Researcher: Which part of the target does this binder cover?

Modeller: The target is a glutaredoxin from Bacillota, one of a family of small thiol-disulfide enzymes. The antibody sits over a face made of helix ends and loops, where a greasy patch lies beside acidic and polar residues. Both the complexes and the effect of each edit are inferred by a structure-prediction model from how it rates the interface; nothing here is measured.

Researcher: These are the sequences, each chain numbered straight through from its first residue.
Target: MKLELFGFETCPFCKVVRAEIAAQGRTDVTEYDIYKDDEAYNRLITVGGKEQCPCLFVDDKPLYESAEIIRFLKEHPQA
Starting binder: VH: QVQLKESGPGLVAPSQSLSITCTVSGFSLSNYLVHWVRQPPGKGLEWLGVIWASEGPLYNSALMSRLSINRDNSKSQVFLKLNSLQTDDTAIYYCARAVNIRALRLGYWGQGTLVTVSA VL: DIQMTQSPASLSASVGETVTITCRASENIDDYLAWYQHKQGKSPQLLVYNANNLKEGVPSRFSGSGSGTQFSLKINSLQPEDFGSYYCQHEYDIAFTFGGGTKLEIK

In silico complex, binder last:
Amino acid sequence: MKLELFGFETCPFCKVVRAEIAAQGRTDVTEYDIYKDDEAYNRLITVGGKEQCPCLFVDDKPLYESAEIIRFLKEHPQA
Amino acid sequence: QVQLKESGPGLVAPSQSLSITCTVSGFSLSNYLVHWVRQPPGKGLEWLGVIWASEGPLYNSALMSRLSINRDNSKSQVFLKLNSLQTDDTAIYYCARAVNIRALRLGYWGQGTLVTVSA
Amino acid sequence: DIQMTQSPASLSASVGETVTITCRASENIDDYLAWYQHKQGKSPQLLVYNANNLKEGVPSRFSGSGSGTQFSLKINSLQPEDFGSYYCQHEYDIAFTFGGGTKLEIK
């Protein structure tokens, strides 16, 4: 299962998702900063479909909303 | 061109609720954050909260028990509601848009609307 | 919440003088700080973002500096249109608090 989190450093909703990742001690989430990476920004817009952060891509499918992302991460702990 | 305009009641009695509408043009609410800021007479700017496209709202913790922010994308409107008004809620109320999703800096402001809370 | 302490609260100066306004954050906010100008009867205007970047159209006599917890706005060679109030605001985390403001008056 491939997990990719799109966000930016000061995004308050991104911070709560990153806090969940850190609390689980998980290492299976690749993070992209849409402020610093134009290709990540373009993928968020074109494949994700919303100019909104955070977005977790789960096997290339977008999952929006920090609460939904946190619920997903709690339901699918790192193996 | 990006524009925001606040419309409010002007005068409201204490203990009642305040409702202000921010009407926007020149951009889609589905793509941008909108913030609320107020300035009481003789005092500085106070950040109230923000609403995101489909996330939020987030509030100033000092006011969050009385404050709600909502939006209607089809009407290009953002709404501020403040309950249990006191006279120190008298202020000029502004809505403002962040420059873009990558930053929270407030590049576009409405003209402001004065709300006076008085018996 | 991150507190922003701005000084001085008021400042009198003459046209042509140079002034400096300071802002201190209660915790490290890196360079996530913006400066606004607010003239009575008008809406606030963004001057500086990310501590030292001038917004397009802002005169070069304005400059911002600092990082971490200490920040300054400098206005060289004051013009009549520069009188008004100035606010810092951090953009680091919620709540996005403003400083208490500095009222810049003509001497």

Modeller: In the starting complex, heavy-chain W52 and L58 cover the greasy patch around the target's F8, P12 and F13. Heavy-chain S54 and E55 reach the target's Q52, E65 and S66. Heavy-chain I101 lies on the target's Y41 and E51, and heavy-chain R102 forms a salt bridge with its D38. The light chain sits at the edge, near the target's E9, P12 and K15.

Researcher: The first step is heavy-chain L33S, in CDR-H1. L33 has no steady contact with the target. Were the binder to carry this edit, how would it fare relative to the running best, which is still the start?

Modeller: Likely on par, by prediction, so the start stays. S33 makes no steady contact either. A greasy side chain becomes a small polar one, but away from the target that probably matters little.

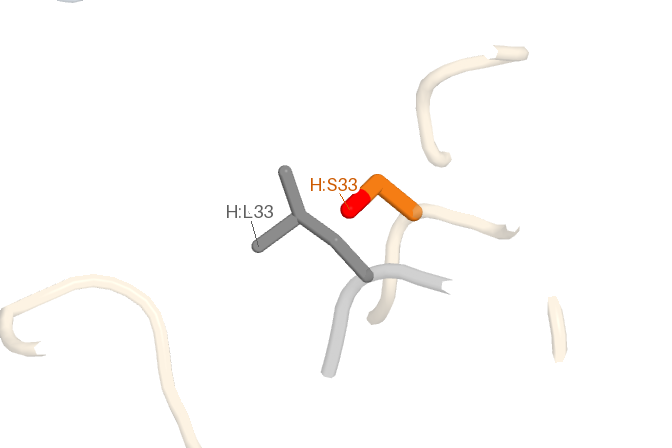
Heavy-chain L33S, with the old side chain in gray and the new one in orange; no target residue, which would be blue, is close enough to be drawn. Only one of the repeated predictions is pictured each time, with dashes for its possible hydrogen bonds; the text goes by what most predictions agree on, which may be fewer bonds.

Researcher: Next is light-chain Y32H, in CDR-L1. Y32 hydrogen-bonds to the target's E9 and lies against E9 and T10. Is the variant an improvement?

Modeller: No, it's predicted to be on par, and the running best is unchanged. H32 keeps only the contact with T10, while heavy-chain E55 gains one with the target's S66. The E9 contacts are probably worth little at this edge.

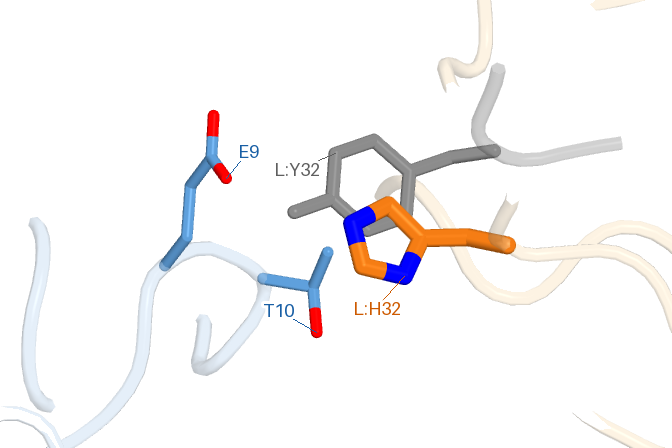
Light-chain Y32H beside the target's E9 and T10.

Researcher: Now light-chain F96L, in CDR-L3, where F96 only grazes the target's P12. How does the predicted affinity change?

Modeller: It rises, and F96L joins the running best. L96 has no steady contact itself. The gains are in the heavy chain: W52's side chain hydrogen-bonds to the backbone of the target's E51, and I101's backbone bonds to Y35. The like-charge approach of light-chain D30 to the target's E9 also disappears. Perhaps the smaller side chain lets the two partners settle slightly differently.

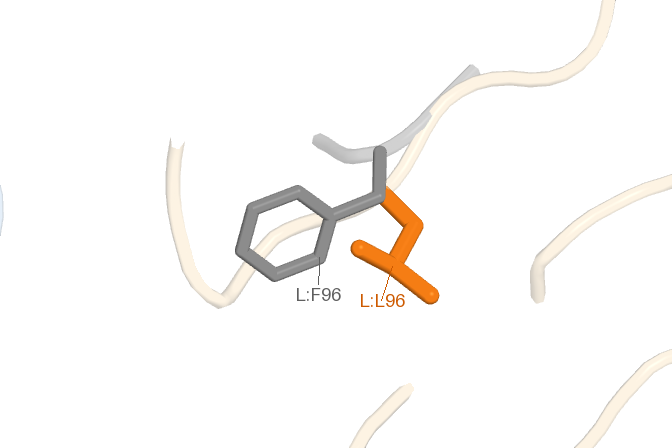
Light-chain F96L, with the old binder laid onto the new pose; no target residue is close enough to be drawn.

Researcher: Light-chain I94V trims another CDR-L3 side chain. I94 now rests on the target's F8. Does the variant represent an improvement in binding?

Modeller: No, a predicted regression, so I94 stays. V94 has only slight contact with the target's F8 and P12. Heavy-chain W52 loses its bond to E51 and its contact with C53, and heavy-chain L58 loses F13. The shorter side chain probably fills the greasy patch less well.

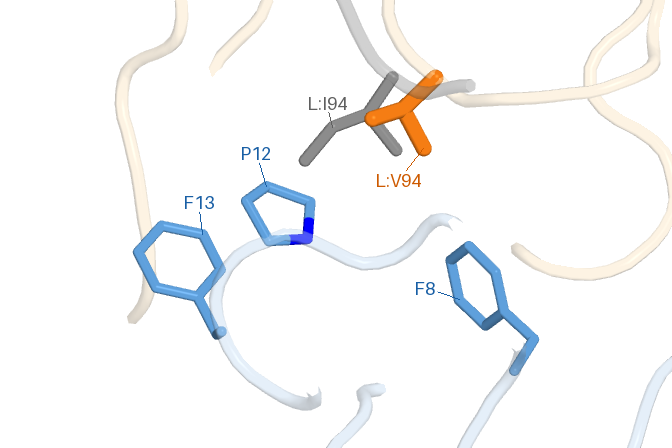
Light-chain I94V near the target's F8, P12 and F13.

Researcher: Consider heavy-chain I101Y, in CDR-H3. I101 packs among the target's I34, Y41, E51, Q52 and C53, and its backbone hydrogen-bonds to Y35 and E51. True or not: the edit would impair recognition?

Modeller: True, and the predicted loss is large; I101 stays. The model no longer places the complex reliably, so there are no new contacts to read. A bulky, polar-tipped ring is probably too big for a spot that holds isoleucine so closely.

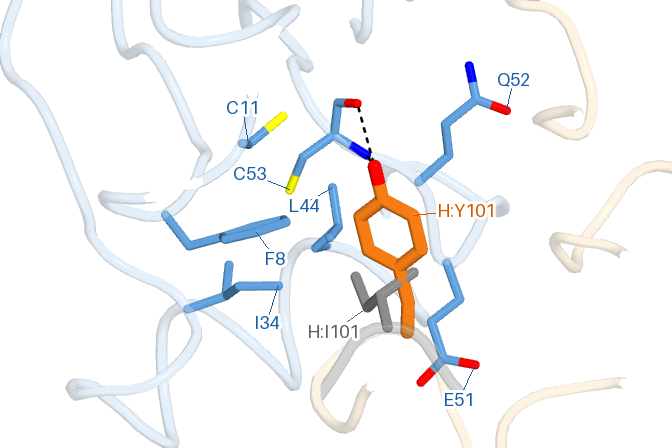
Heavy-chain I101Y with the target's F8, C11, I34, L44, E51, Q52 and C53.

Researcher: Heavy-chain W52Y is in CDR-H2. W52 covers the target's F8, F13, Q52 and C53, and its side chain bonds to the backbone of E51. True or false: the variant binds less tightly than the running best?

Modeller: True, it is predicted to bind less tightly, and W52 stays. Y52 still touches F13 and C53 and bonds to the backbone of C53, but F8, Q52 and E51 drop out. The smaller ring likely covers less of the patch.

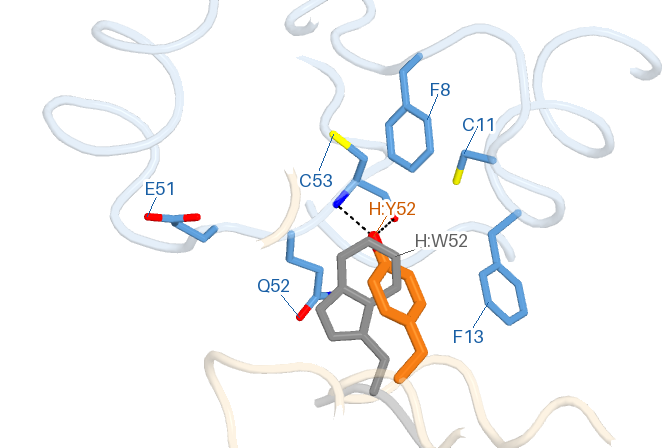
Heavy-chain W52Y with the target's F8, C11, F13, E51, Q52 and C53.

Researcher: The same position again, with heavy-chain W52Q replacing the same tryptophan and its contacts. How would that binder fare against the running best?

Modeller: Likely much worse, by prediction, so W52 stays again. The complex is not placed with confidence. Glutamine has no aromatic surface to lay on the target's phenylalanines, which probably costs a lot in this background.

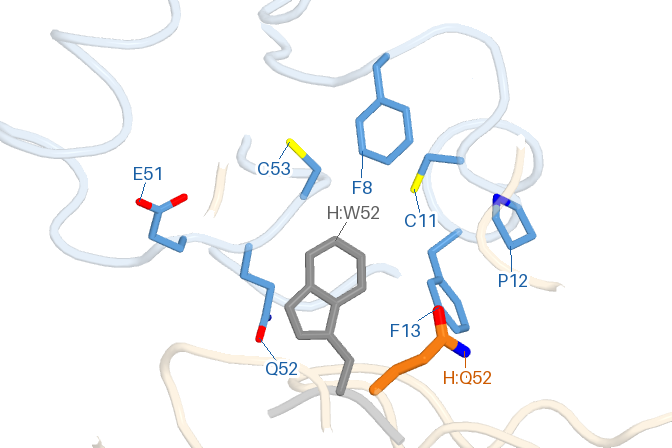
Heavy-chain W52Q, laid onto the earlier design's pose, with the target's F8, C11, P12, F13, E51, Q52 and C53.

Researcher: Heavy-chain L58I, also in CDR-H2, only reshapes a greasy side chain that packs against the target's F13. Is it an improvement over the running best?

Modeller: No, it's a predicted step backward, and L58 stays. I58 actually touches both P12 and F13, and heavy-chain N100 gains contact with E51, while W52 loses its bond to E51. The local contacts don't explain the drop; the branched shape may simply fit less well.

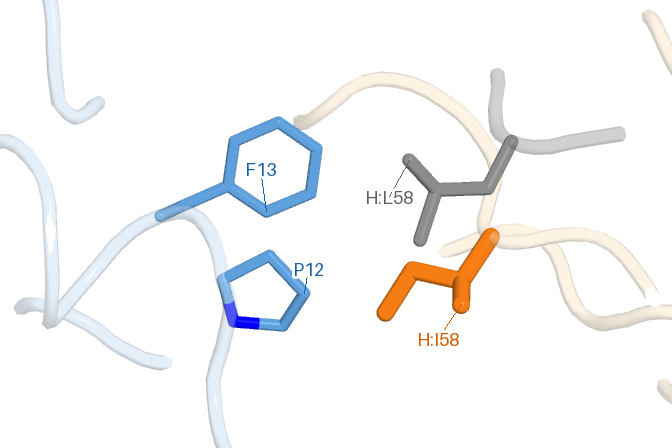
Heavy-chain L58I against the target's P12 and F13.

Researcher: Heavy-chain N31K is in CDR-H1. N31 lies near the target's G49, K50 and E51 with little real contact. What happens to the predicted affinity?

Modeller: It rises, and N31K is carried forward. K31 forms a backbone-to-backbone hydrogen bond with E51. Heavy-chain Y32 now packs on E51, A53's backbone bonds to the target's Q52, and L58 reaches P12. In exchange, W52 loses its bond to E51 and I101 its contact with I34. A positive charge plausibly suits acidic E51, though no side-chain salt bridge is seen.

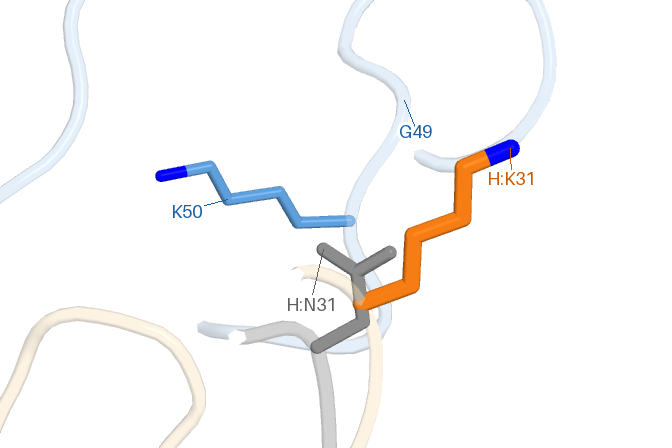
Heavy-chain N31K near the target's G49 and K50.

Researcher: Three edits come together here: heavy-chain Y32H + W52Q and light-chain I94L. Y32 rests on the target's E51, W52 covers C11, F13, Q52 and C53, and I94 just reaches P12. Does the variant represent an improvement?

Modeller: Yes, a predicted improvement, and all three are carried forward. H32 keeps only slight contact with E51, the binder's Q52 packs on the target's F13 and Q52, and L94 lies on F8 and F13. Heavy-chain E55 adds a backbone bond to the target's Q52, and I101 regains I34 and touches Q52; light-chain D93 loses T10. W52Q failed alone in an earlier background, so its company seems to matter. L94 may take over some greasy cover, but no single edit can be credited.

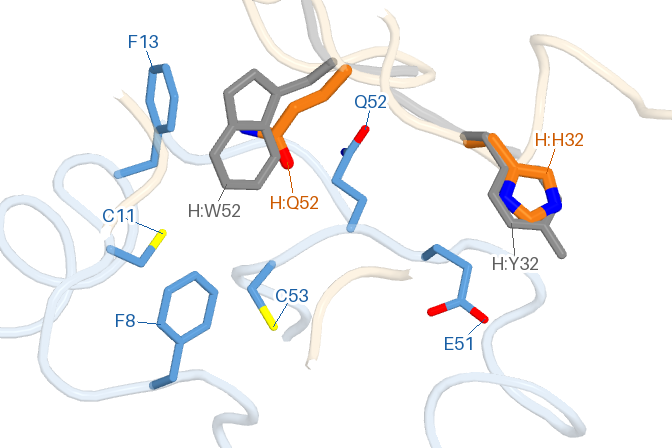
Heavy-chain Y32H and W52Q with the target's F8, C11, F13, E51, Q52 and C53.

Researcher: Light-chain E91Q removes a negative charge in CDR-L3, at a residue with no steady target contact. Would it impair recognition?

Modeller: True, recognition is predicted to be impaired, and E91 stays. Q91 has no steady contact either, so the contacts don't explain the result.

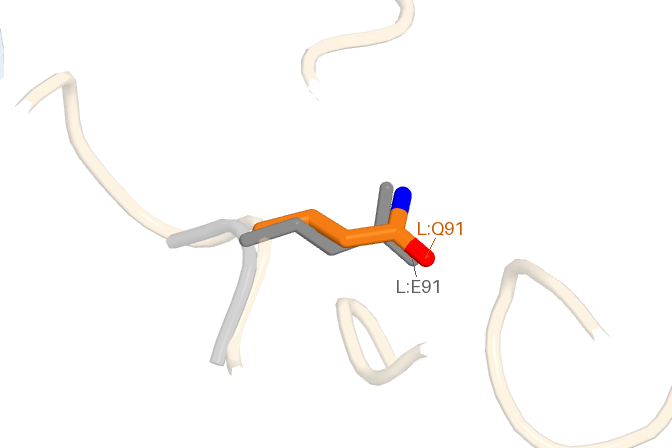
Light-chain E91Q; no target residue is close enough to be drawn.

Researcher: Another three-part step: heavy-chain K31R + S54Y + L104M. K31 has its backbone bond to E51. S54 hydrogen-bonds to the target's K50, Q52 and E65, and L104, in CDR-H3, grazes Y35. True or false: this variant binds less tightly?

Modeller: True, and by a wide margin in the predictions; the running best is kept. No reliable complex emerges. Tyrosine is far larger than the serine it replaces in a closely bonded spot, which may contribute, but the edits can't be separated.

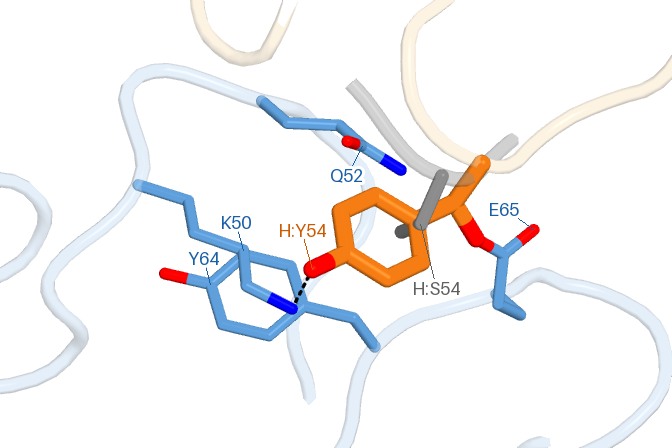
Heavy-chain S54Y with the target's K50, Q52, Y64 and E65.

Researcher: Then heavy-chain Q52T + L104F with light-chain Y92F. The binder's Q52 packs on the target's F13 and Q52, L104 grazes Y35, and Y92, in CDR-L3, contacts T10 and bonds to it through its backbone. How would this fare?

Modeller: Likely far worse than the running best, which stays as it is. Again the predicted placement is unreliable. Threonine offers less reach than glutamine, but the blame can't be divided among the three.

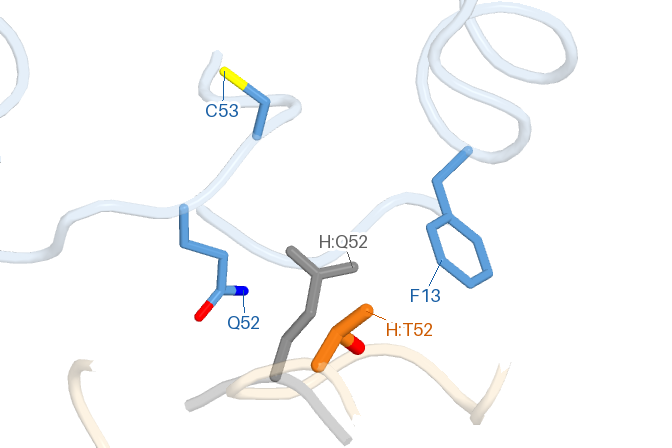
Heavy-chain Q52T with the target's F13, Q52 and C53.

Researcher: Heavy-chain S54E tests S54 alone, with its bonds to K50, Q52 and E65 at stake. Is it an improvement?

Modeller: No, a step backward in the predictions, so S54 stays. E54 gains a salt bridge with K50 and keeps the backbone bond to Q52, but its negative charge sits close to E65. That repulsion probably outweighs the new attraction.

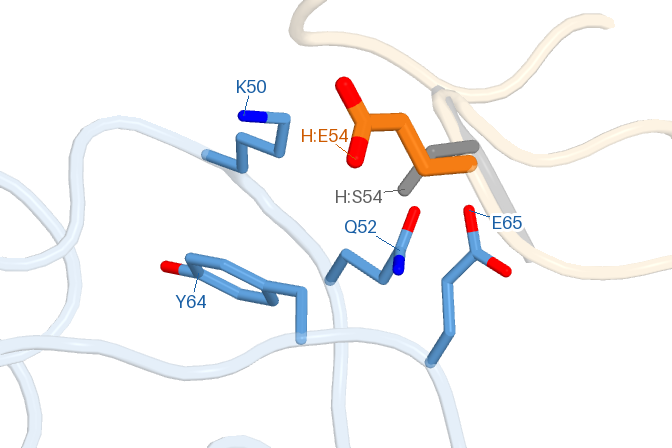
Heavy-chain S54E with the target's K50, Q52, Y64 and E65.

Researcher: Heavy-chain N100Y enlarges a CDR-H3 residue that packs on the target's E51. What is the change in predicted affinity?

Modeller: It falls steeply, and N100 stays. The model finds no dependable placement. The large ring is probably hard to fit beside I101, which is already closely packed.

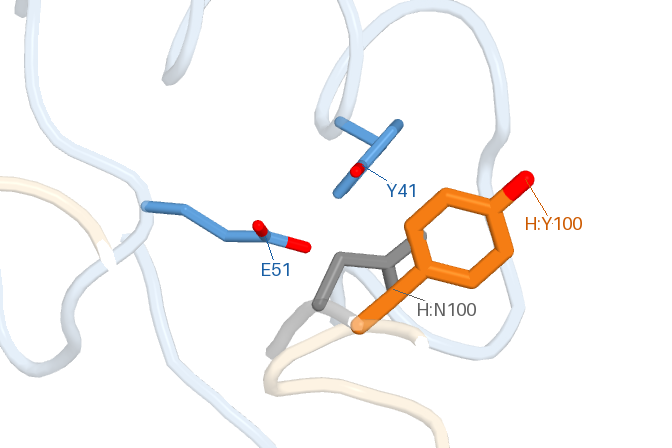
Heavy-chain N100Y with the target's Y41 and E51.

Researcher: Heavy-chain A53G strips a methyl group in CDR-H2. A53 packs on the target's K50, and its backbone bonds to Q52. Does this improve binding?

Modeller: No, a predicted regression, and A53 stays. G53 only brushes Q52 and E65. S54 loses its bonds to K50 and Q52, while the binder's Q52 gains one to the backbone of C53, and E55 gains a backbone bond to E65 but brings its like charge close. Glycine's missing side chain and extra flexibility may loosen this loop.

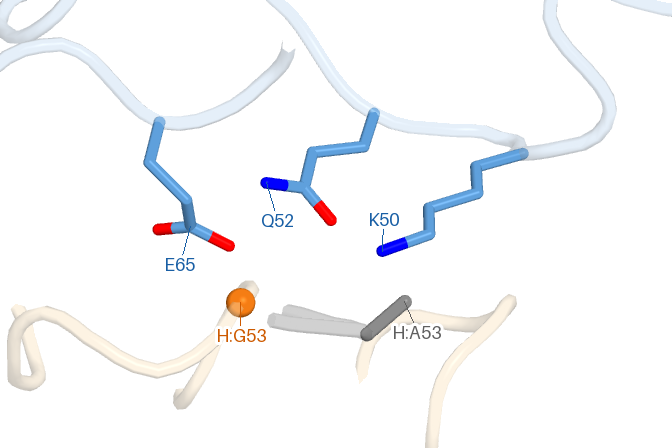
Heavy-chain A53G with the target's K50, Q52 and E65.

Researcher: So which design finishes as the best?

Modeller: The one carrying light-chain F96L + I94L and heavy-chain N31K + Y32H + W52Q. It is predicted to be far better than the start, with a confidently modelled interface.
Final binder: VH: QVQLKESGPGLVAPSQSLSITCTVSGFSLSKHLVHWVRQPPGKGLEWLGVIQASEGPLYNSALMSRLSINRDNSKSQVFLKLNSLQTDDTAIYYCARAVNIRALRLGYWGQGTLVTVSA VL: DIQMTQSPASLSASVGETVTITCRASENIDDYLAWYQHKQGKSPQLLVYNANNLKEGVPSRFSGSGSGTQFSLKINSLQPEDFGSYYCQHEYDLALTFGGGTKLEIK

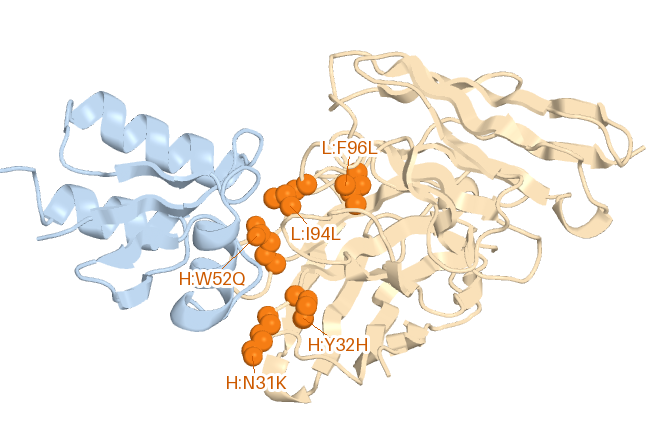
The whole final complex, with the target in pale blue, the binder in pale orange and the side chains that differ from the start as orange spheres.

Researcher: What does this target want from a binder?

Modeller: The predictions favor a closely fitted heavy chain. At 101, keep isoleucine among I34, Y41 and E51, and at 100 keep asparagine; tyrosine at either is heavily penalized. At 58, leucine is preferred to isoleucine over P12 and F13. At 53 and 54, small alanine and serine suit the K50, Q52 and E65 stretch; glycine loses contacts, and glutamate meets E65's like charge. Lysine at 31 is favored beside E51.

Researcher: And the less certain positions?

Modeller: Heavy-chain 52 depends on its surroundings: tryptophan beats tyrosine and glutamine in the earlier background, yet glutamine succeeds alongside H32 and L94. Light-chain 94 wants a full-sized greasy side chain, since valine falls short; leucine's own share is unproven. Light-chain 96 favors leucine over phenylalanine, and 91 favors glutamate, for reasons the contacts don't show. Heavy-chain R102 holds D38 in both the first and final complexes, and E55 holds S66, but neither is tested by an edit. Above all, avoid bulk in the tight heavy-chain loops and extra negative charge near E65.